# Point mutants of a minibinder against a bacterial SCP2 domain-containing protein

The target is a bacterial SCP2 domain-containing protein.

Target sequence: MAYQAFTEEWAKAYKDRINTNANYREAARTWEWPLAFVLEADPSLGIEEERAVILDLYRGECRDARVGTKEDLESVPYVISADAYTWKQVMEGQLDPLAAMMRGKLKILKGDMGVLSGYVIAAKELVNSAQQVETEFPDGLA

Starting binder sequence: SKEAWIRKIEDMISDYQGLTAELRKELRELGKEYVGERAEIKRILAFLKKVIAKLQRALAEAKQ

This is the structural model for those sequences.
């Protein structure tokens, strides 16, 4: 059964995959900051409002993963946003997340790219973990 | 395994070196009047240089 992208059930499945990824655990062993992924609204795809998932990432573990509100995001130091097409491509392994970020397809709303450059392996493994979640995006995406 | 980890880092370096080459080609082909677009490509190239250097250090450490 596929999980609808950026829902509570999806976030919990993603947390499980992060926490069973030994490569992520090693690569992220010094990472101590929560991070949010934001799916931009697109009513034409049935995404009436933006969706946010907050990952409480800490030293190679995801301690919590949940849907967040706009107010929740104010306290999150790293916030990355994209449209549904971009998230689908990244999560299916068709678009490298750093390349997407550098070209503005993954938009860094909050965060320091200088710090992120030290965690490239961790970022790739975080995305690899998402690729292990059977995720449903709206119909009509290629 | 140590061998699988080394291969993963080597693959990442190769991928980013390829992206670097692609961006250098784009920069060579882009007219000088596109100042903003050229600056953005140069910023990305500088970021890639830092990422590749960090991966090369990680590779050297993994091989010790």
């Amino acid at each position: 059964m596929a999980y609808q992208a950026f829902t509570e059930e999806w976030a919990k499945a993603y947390k499980d995959r992060i926490n069973t990824n030994a490569n992520y655990r090693e690569a992220a062993r010094t990472w101590e900051w929560p991070l949010a992924f934001v799916l931009e609204a697109d009513p034409s795809l049935g995404i009436e409002e933006e969706r946010a998932v907050i990952l409480d990432l800490y030293r190679g573990e995801c301690r919590d993963a949940r849907v967040g509100t706009k107010e929740d995001l104010e306290s999150v130091p790293y916030v990355i946003s994209a449209d549904a097409y971009t998230w689908k491509q990244v999560m299916e392994g068709q678009l490298d997340p750093l390349a997407a970020m550098m070209r503005g397809k993954l938009k860094i709303l909050k965060g320091d790219m200088g710090v992120l450059s030290g965690y490239v392996i961790a970022a790739k493994e975080l995305v690899n973990s998402a690729q292990q979640v059977e995720t449903e995006f709206p119909d009509g995406l290629a | 395994s140590k061998e699988a980890w080394i291969r993963k880092i080597e693959d990442m370096i190769s991928d980013y070196q390829g992206l670097t080459a692609e961006l250098r080609k784009e920069l060579r082909e882009l007219g000088k009047e596109y100042v903003g677009e050229r600056a953005e490509i140069k910023r990305i190239l500088a970021f890639l240089k830092k990422v590749i250097a960090k991966l090369q250090r990680a590779l050297a450490e993994a091989k010790q």

Every complex described here is a computed model, and every outcome is a prediction drawn from such models rather than a measurement.

## Contacts and margins of both binder helices

E26P replaces Glu26 in binder helix 1, which forms a salt bridge with target Arg103. The mutant ranks lower than the starting design, which remains the parent, the best design so far and the basis of the next mutant. The binder can no longer be placed reliably on the target. Proline removes the charge and tends to distort a helix, and either effect could account for the loss.

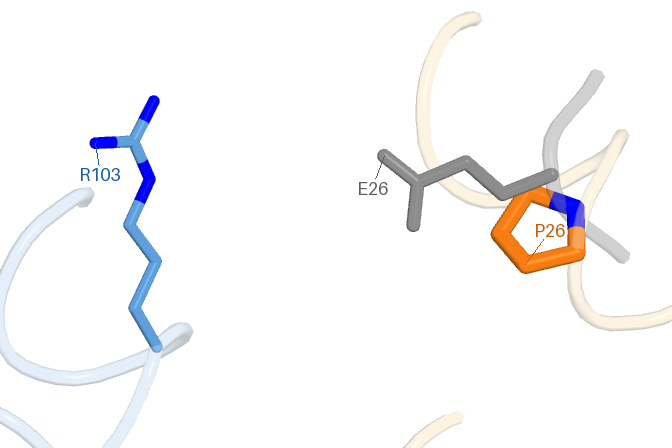
E26P is shown with target Arg103, with the old side chain in gray, the new one in orange and the target residue in blue. Only one of the repeated predictions is pictured each time, with dashes for its possible hydrogen bonds; a bond that most other predictions lack is treated as absent in the text.

V51Y alters Val51 in binder helix 2, which sits against target Leu98, Ser117 and Val120. The result is a predicted loss. With no dependable model of the bound mutant, its contacts are unknown, but a site that fits a small, nonpolar valine probably lacks room for tyrosine.

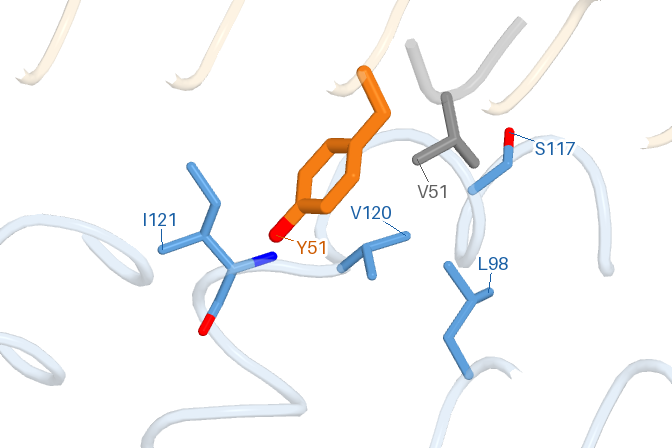
V51Y is shown among target Leu98, Ser117, Val120 and Ile121.

A46K puts a lysine on helix 2 in place of Ala46, which has no consistent contact with the target. The ranking is essentially unchanged, and the parent is kept. Lys46 finds no regular partner either, and binder Lys54 loses its contact with target Ser117 at no evident cost.

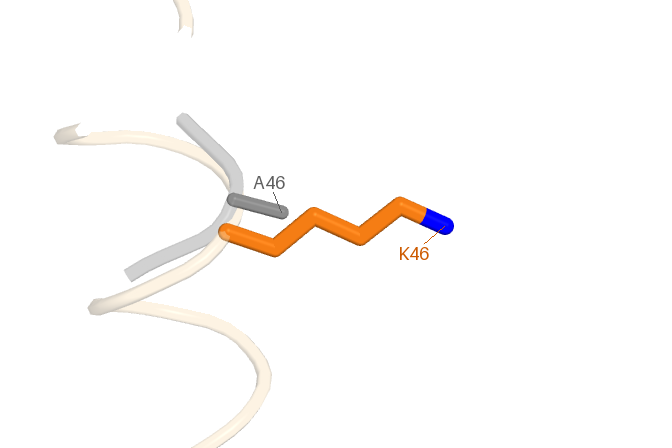
A46K is shown with no target residue close enough to be drawn.

K54L exchanges Lys54 of helix 2, which rests against target Ser117 and Gly118, for leucine. This mutant ranks level with the parent and is not carried forward. Leu54 retains only the Gly118 contact, which suggests that the lysine's charge matters little and that nonpolar character alone adds nothing here.

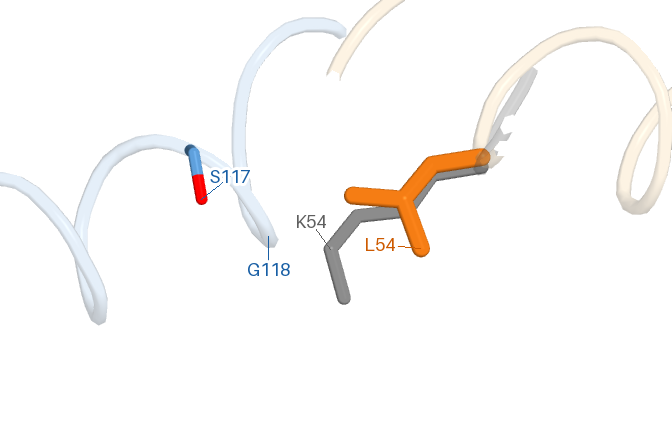
K54L is shown beside target Ser117 and Gly118.

Y16F removes the hydroxyl from Tyr16 of helix 1, which hydrogen-bonds to target Asp96 and lies against Asp96, Leu98 and Val120. The mutant ranks lower, and its position on the target becomes uncertain. Because phenylalanine preserves the ring, the missing hydrogen bond is the likely cause. Tyrosine seems suited to a spot where a target carboxylate borders nonpolar side chains.

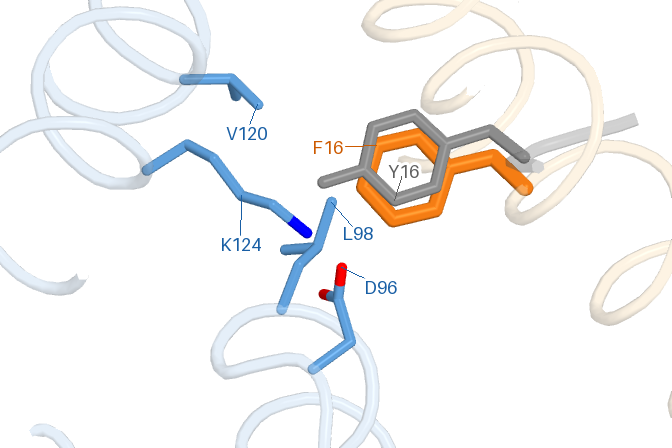
Y16F is shown with target Asp96, Leu98, Val120 and Lys124.

D15Y changes the neighboring binder residue, Asp15, which makes no lasting contact with the target. Neither a gain nor a loss is predicted, so the parent stays. Tyr15 reaches Asp96 in a target loop, and binder Leu55 picks up target Val120, but these added contacts do not translate into a higher rank.

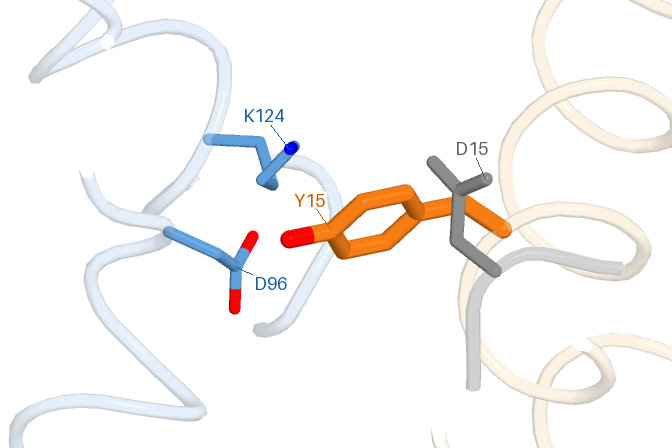
D15Y is shown near target Asp96 and Lys124.

## Along the target surface from Gly118 to Glu125

K54F substitutes an aromatic ring for binder Lys54, which in the parent still touches target Ser117 and Gly118. The mutant ranks higher and becomes the parent. Phe54 keeps the Gly118 contact and extends to target Val120 and Ile121. Since leucine at this position reaches neither and brings no gain, the benefit probably comes from a ring large enough to cover this nonpolar patch.

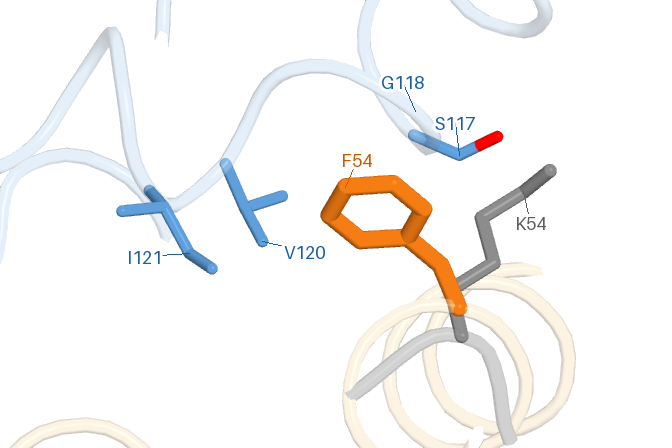
K54F is shown with target Ser117, Gly118, Val120 and Ile121.

K8Y replaces Lys8 of helix 1, the salt-bridge partner of target Glu125. A predicted gain follows, and the mutation is carried forward alongside K54F. Tyr8 hydrogen-bonds to Glu125 and also lies against it, while binder Met12 loses contact with target Val120. A polar bond combined with the broad surface of a ring appears to be worth more here than a charge pair.

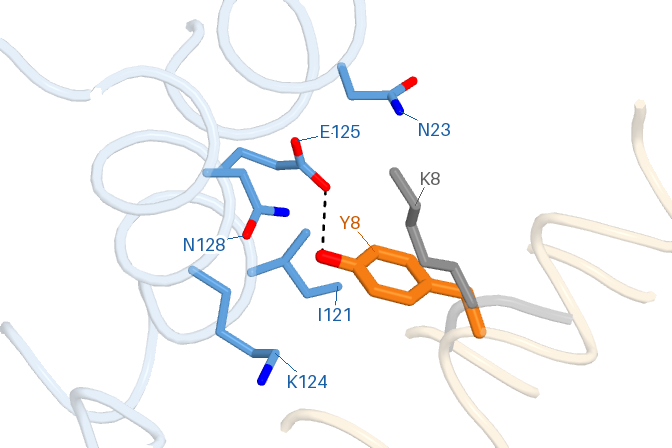
K8Y is shown with target Asn23, Ile121, Lys124, Glu125 and Asn128.

M12A shortens Met12, one turn further along helix 1, where it contacts target Ile121 and Lys124. The predicted loss is large, and methionine is retained. Ala12 only grazes Lys124 and no longer reaches Ile121. The methyl group probably leaves a gap where the long, flexible methionine fills the space between binder and target.

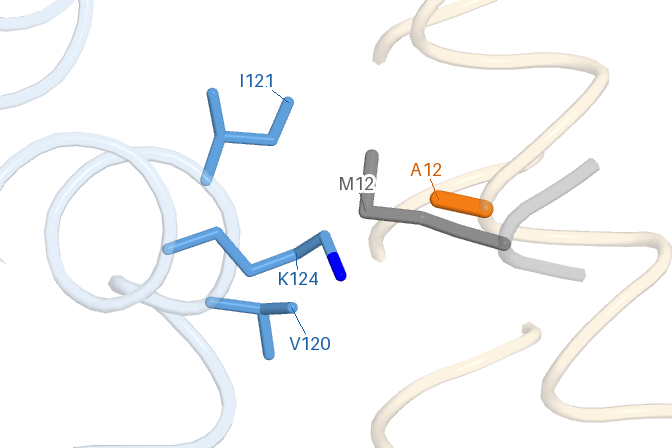
M12A is shown opposite target Val120, Ile121 and Lys124.

## Around target Met102 and Ile121, and positions outside the interface

I44K introduces a charged side chain at Ile44 of helix 2, which leans on target Met102. This mutant ranks far higher and takes over as the parent. Lys44 still lies against Met102 and adds a hydrogen bond to its backbone. Elsewhere, binder Leu19 meets target Ala99, binder Leu55 meets target Val120, and the salt bridge to target Arg103 passes from binder Glu26 to Glu22.

Lysine plausibly suits the site because its hydrocarbon stem preserves the nonpolar contact while its amine reaches a backbone carbonyl. The share of the gain due to that bond cannot be separated from the share due to the wider rearrangement.

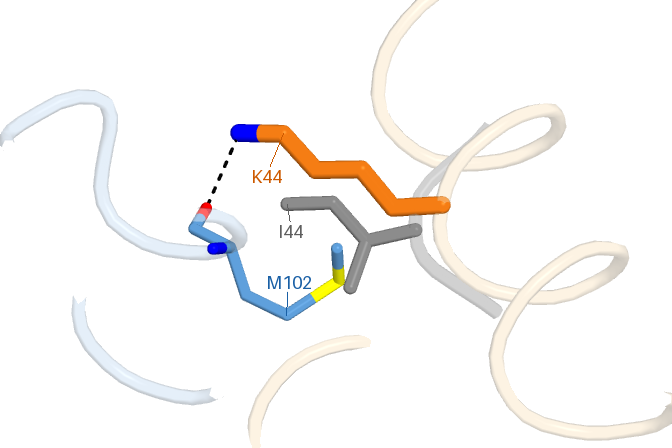
I44K is shown next to target Met102.

L55W enlarges Leu55 of helix 2, which now rests on target Val120 and Ile121. The mutant ranks far lower and is set aside. Trp55 touches the same target residues, but binder Trp5 loses target Asn23 and Ile121, and binder Tyr8 no longer lies against target Lys124. New contacts form from binder Leu23 to target Met102 and from binder Lys50 to target Ser117. The bulky indole may tilt the binder and lift the start of helix 1 away from the target.

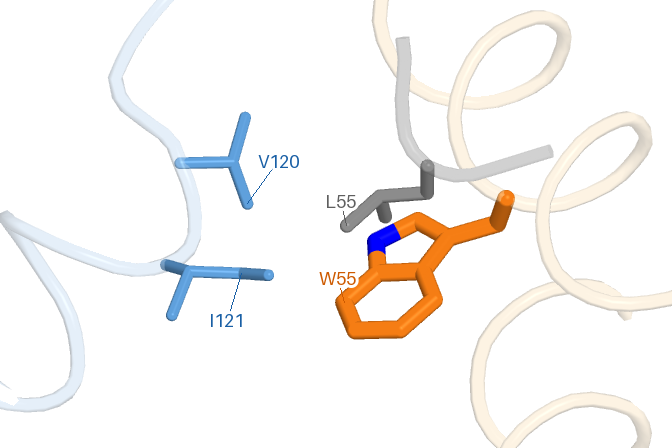
L55W is shown with target Val120 and Ile121.

L48M swaps Leu48 of helix 2, in contact with target Met102, for a more flexible residue of similar size. The ranking holds steady, and the parent is unchanged. Met48 touches target Leu98 as well as Met102, and binder Leu19 also reaches Met102. However, binder Val51 loses target Leu98 and binder Leu55 loses target Val120, so the packing seems to be redistributed with no net benefit.

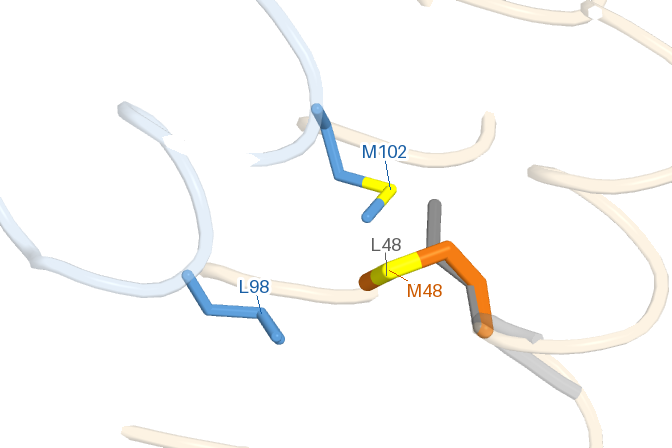
L48M is shown beside target Leu98 and Met102.

E10Q neutralizes Glu10, a helix 1 residue with no regular partner on the target. The mutant ranks about the same as the parent and is not adopted. Gln10 likewise stays out of the interface, so the charge at this position appears to matter little for predicted binding.

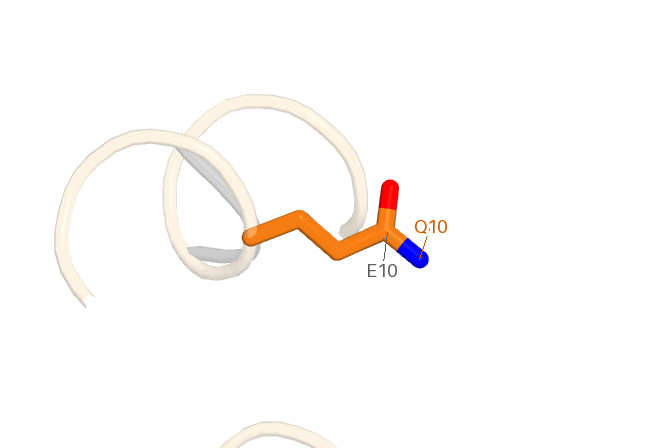
E10Q is shown with no target residue within drawing range.

L55R places a long, charged side chain where binder Leu55 covers target Val120 and Ile121. The outcome is a large predicted loss, and leucine stays. Arg55 merely brushes Ile121, binder Trp5 again loses target Asn23 and Ile121, and binder Tyr8 loses its hydrogen bond to target Glu125. Binder Leu23 and Phe54 gain contacts with target Met102 and Ser117, respectively. Charge is a poor match for this nonpolar patch, but the similar disruption by tryptophan suggests that excess size is a shared problem.

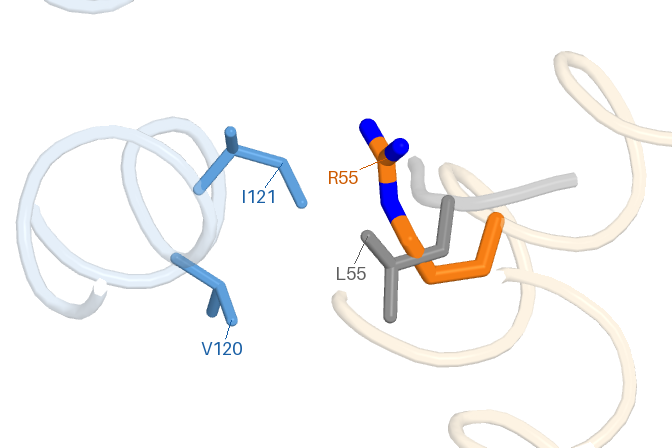
L55R is shown with target Val120 and Ile121.

R57K trades one basic residue for another at Arg57 of helix 2, which does not consistently touch the target. The predicted effect is neutral, and the parent is kept. Lys57 also remains unengaged, as expected for a conservative change outside the interface.

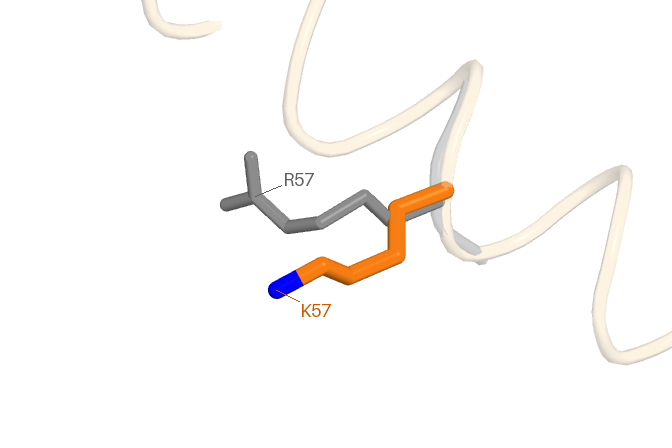
R57K is shown without target residues, as none lies near enough.

## The polar rim at target Ser117, Glu125 and Asn128

Y8I replaces binder Tyr8, which in the current parent lies against target Lys124 and Glu125 and hydrogen-bonds to Glu125 and Asn128. The mutant ranks lower and is dropped. Ile8 keeps no persistent contact with the target, probably because it is too short to span the gap and has no polar group to offer these residues.

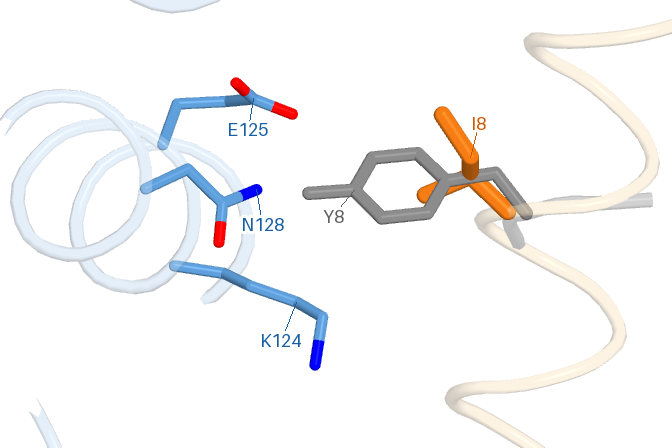
Y8I is shown with target Lys124, Glu125 and Asn128.

K50T shortens Lys50 of helix 2, which makes only glancing contact with target Ser117. The mutant is on a par with the parent, so lysine remains. Thr50 settles more closely against Ser117, but this small contact seems to contribute little.

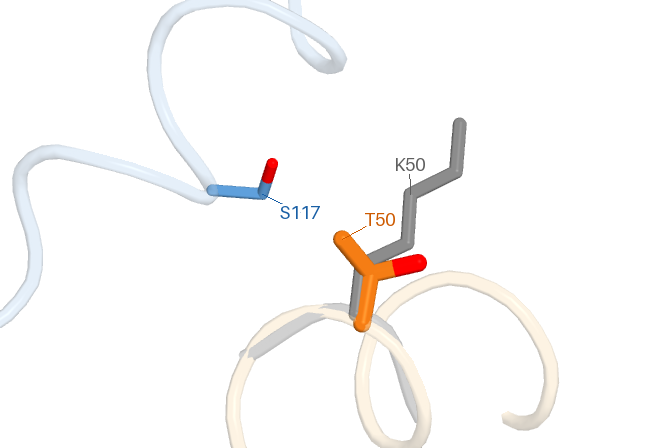
K50T is shown next to target Ser117.

Y8R restores a positive charge at binder position 8, removing the tyrosine that engages target Lys124, Glu125 and Asn128. A loss is predicted, and tyrosine is retained. Arg8 forms a salt bridge with Glu125 but reproduces neither the ring's packing nor the hydrogen bond to Asn128. Together with the lysine and isoleucine variants, this suggests that neither charge nor nonpolar character alone matches a ring with a polar tip.

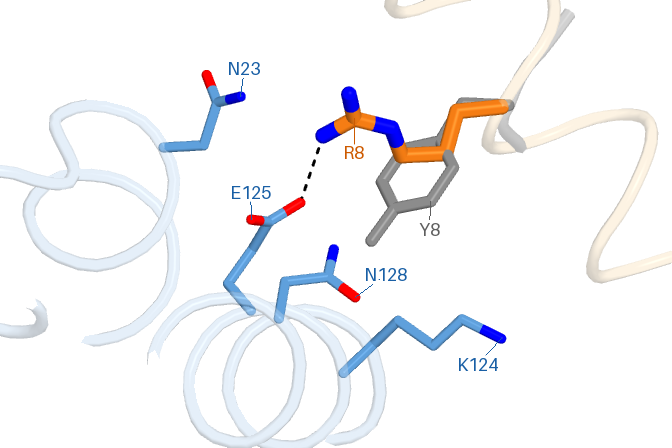
Y8R is shown with target Asn23, Lys124, Glu125 and Asn128.

## The whole interface

The best design overall carries K8Y, I44K and K54F. It ranks far higher than the starting design, and its interface is modeled with confidence.

Final binder sequence: SKEAWIRYIEDMISDYQGLTAELRKELRELGKEYVGERAEIKRKLAFLKKVIAFLQRALAEAKQ

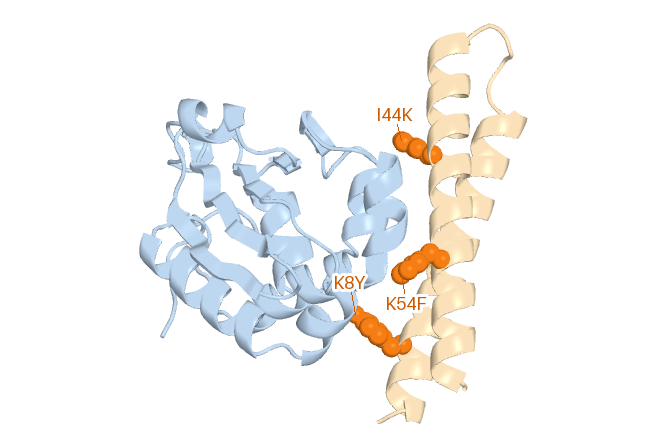
The final complex is shown with the target in pale blue, the binder in pale orange and the side chains changed by K8Y, I44K and K54F as orange spheres.

The predictions favor a binder that covers the target's nonpolar surface with closely fitted side chains from both helices. Binder Trp5, Ile9, Met12, Phe54 and Leu55 gather around target Ile121, with Met12 and Leu55 also covering Val120. Binder Val51 spans target Leu98, Ser117 and Val120, while binder Phe47 lies across target Leu98, Met102, Met113 and Ser117. Binder Leu48 and Leu19 meet target Met102 and Ala99, respectively. Among the variants compared, the preferences are a long nonpolar side chain at position 12, a compact one at 51, an aromatic ring at 54 and leucine at 55, with leucine and methionine equally acceptable at 48. The roles of positions 5, 9, 19 and 47 rest on modeled contacts alone.

Around this core, the predictions favor residues that both pack and hydrogen-bond: tyrosine at binder position 8 for target Glu125 and Asn128, tyrosine at 16 for target Asp96, and lysine at 44 for target Met102 and its backbone. A glutamate on helix 1, Glu22 in the final design, pairs with target Arg103.

The mutations tried at binder positions 10, 15, 46, 50 and 57 bring no predicted gain, even when they add a contact. The changes to avoid are proline within helix 1 at position 26, oversized side chains at 51 or 55, arginine against the target's Val120 and Ile121 patch, truncation of Met12, and replacement of the hydrogen-bonding tyrosines at 8 and 16.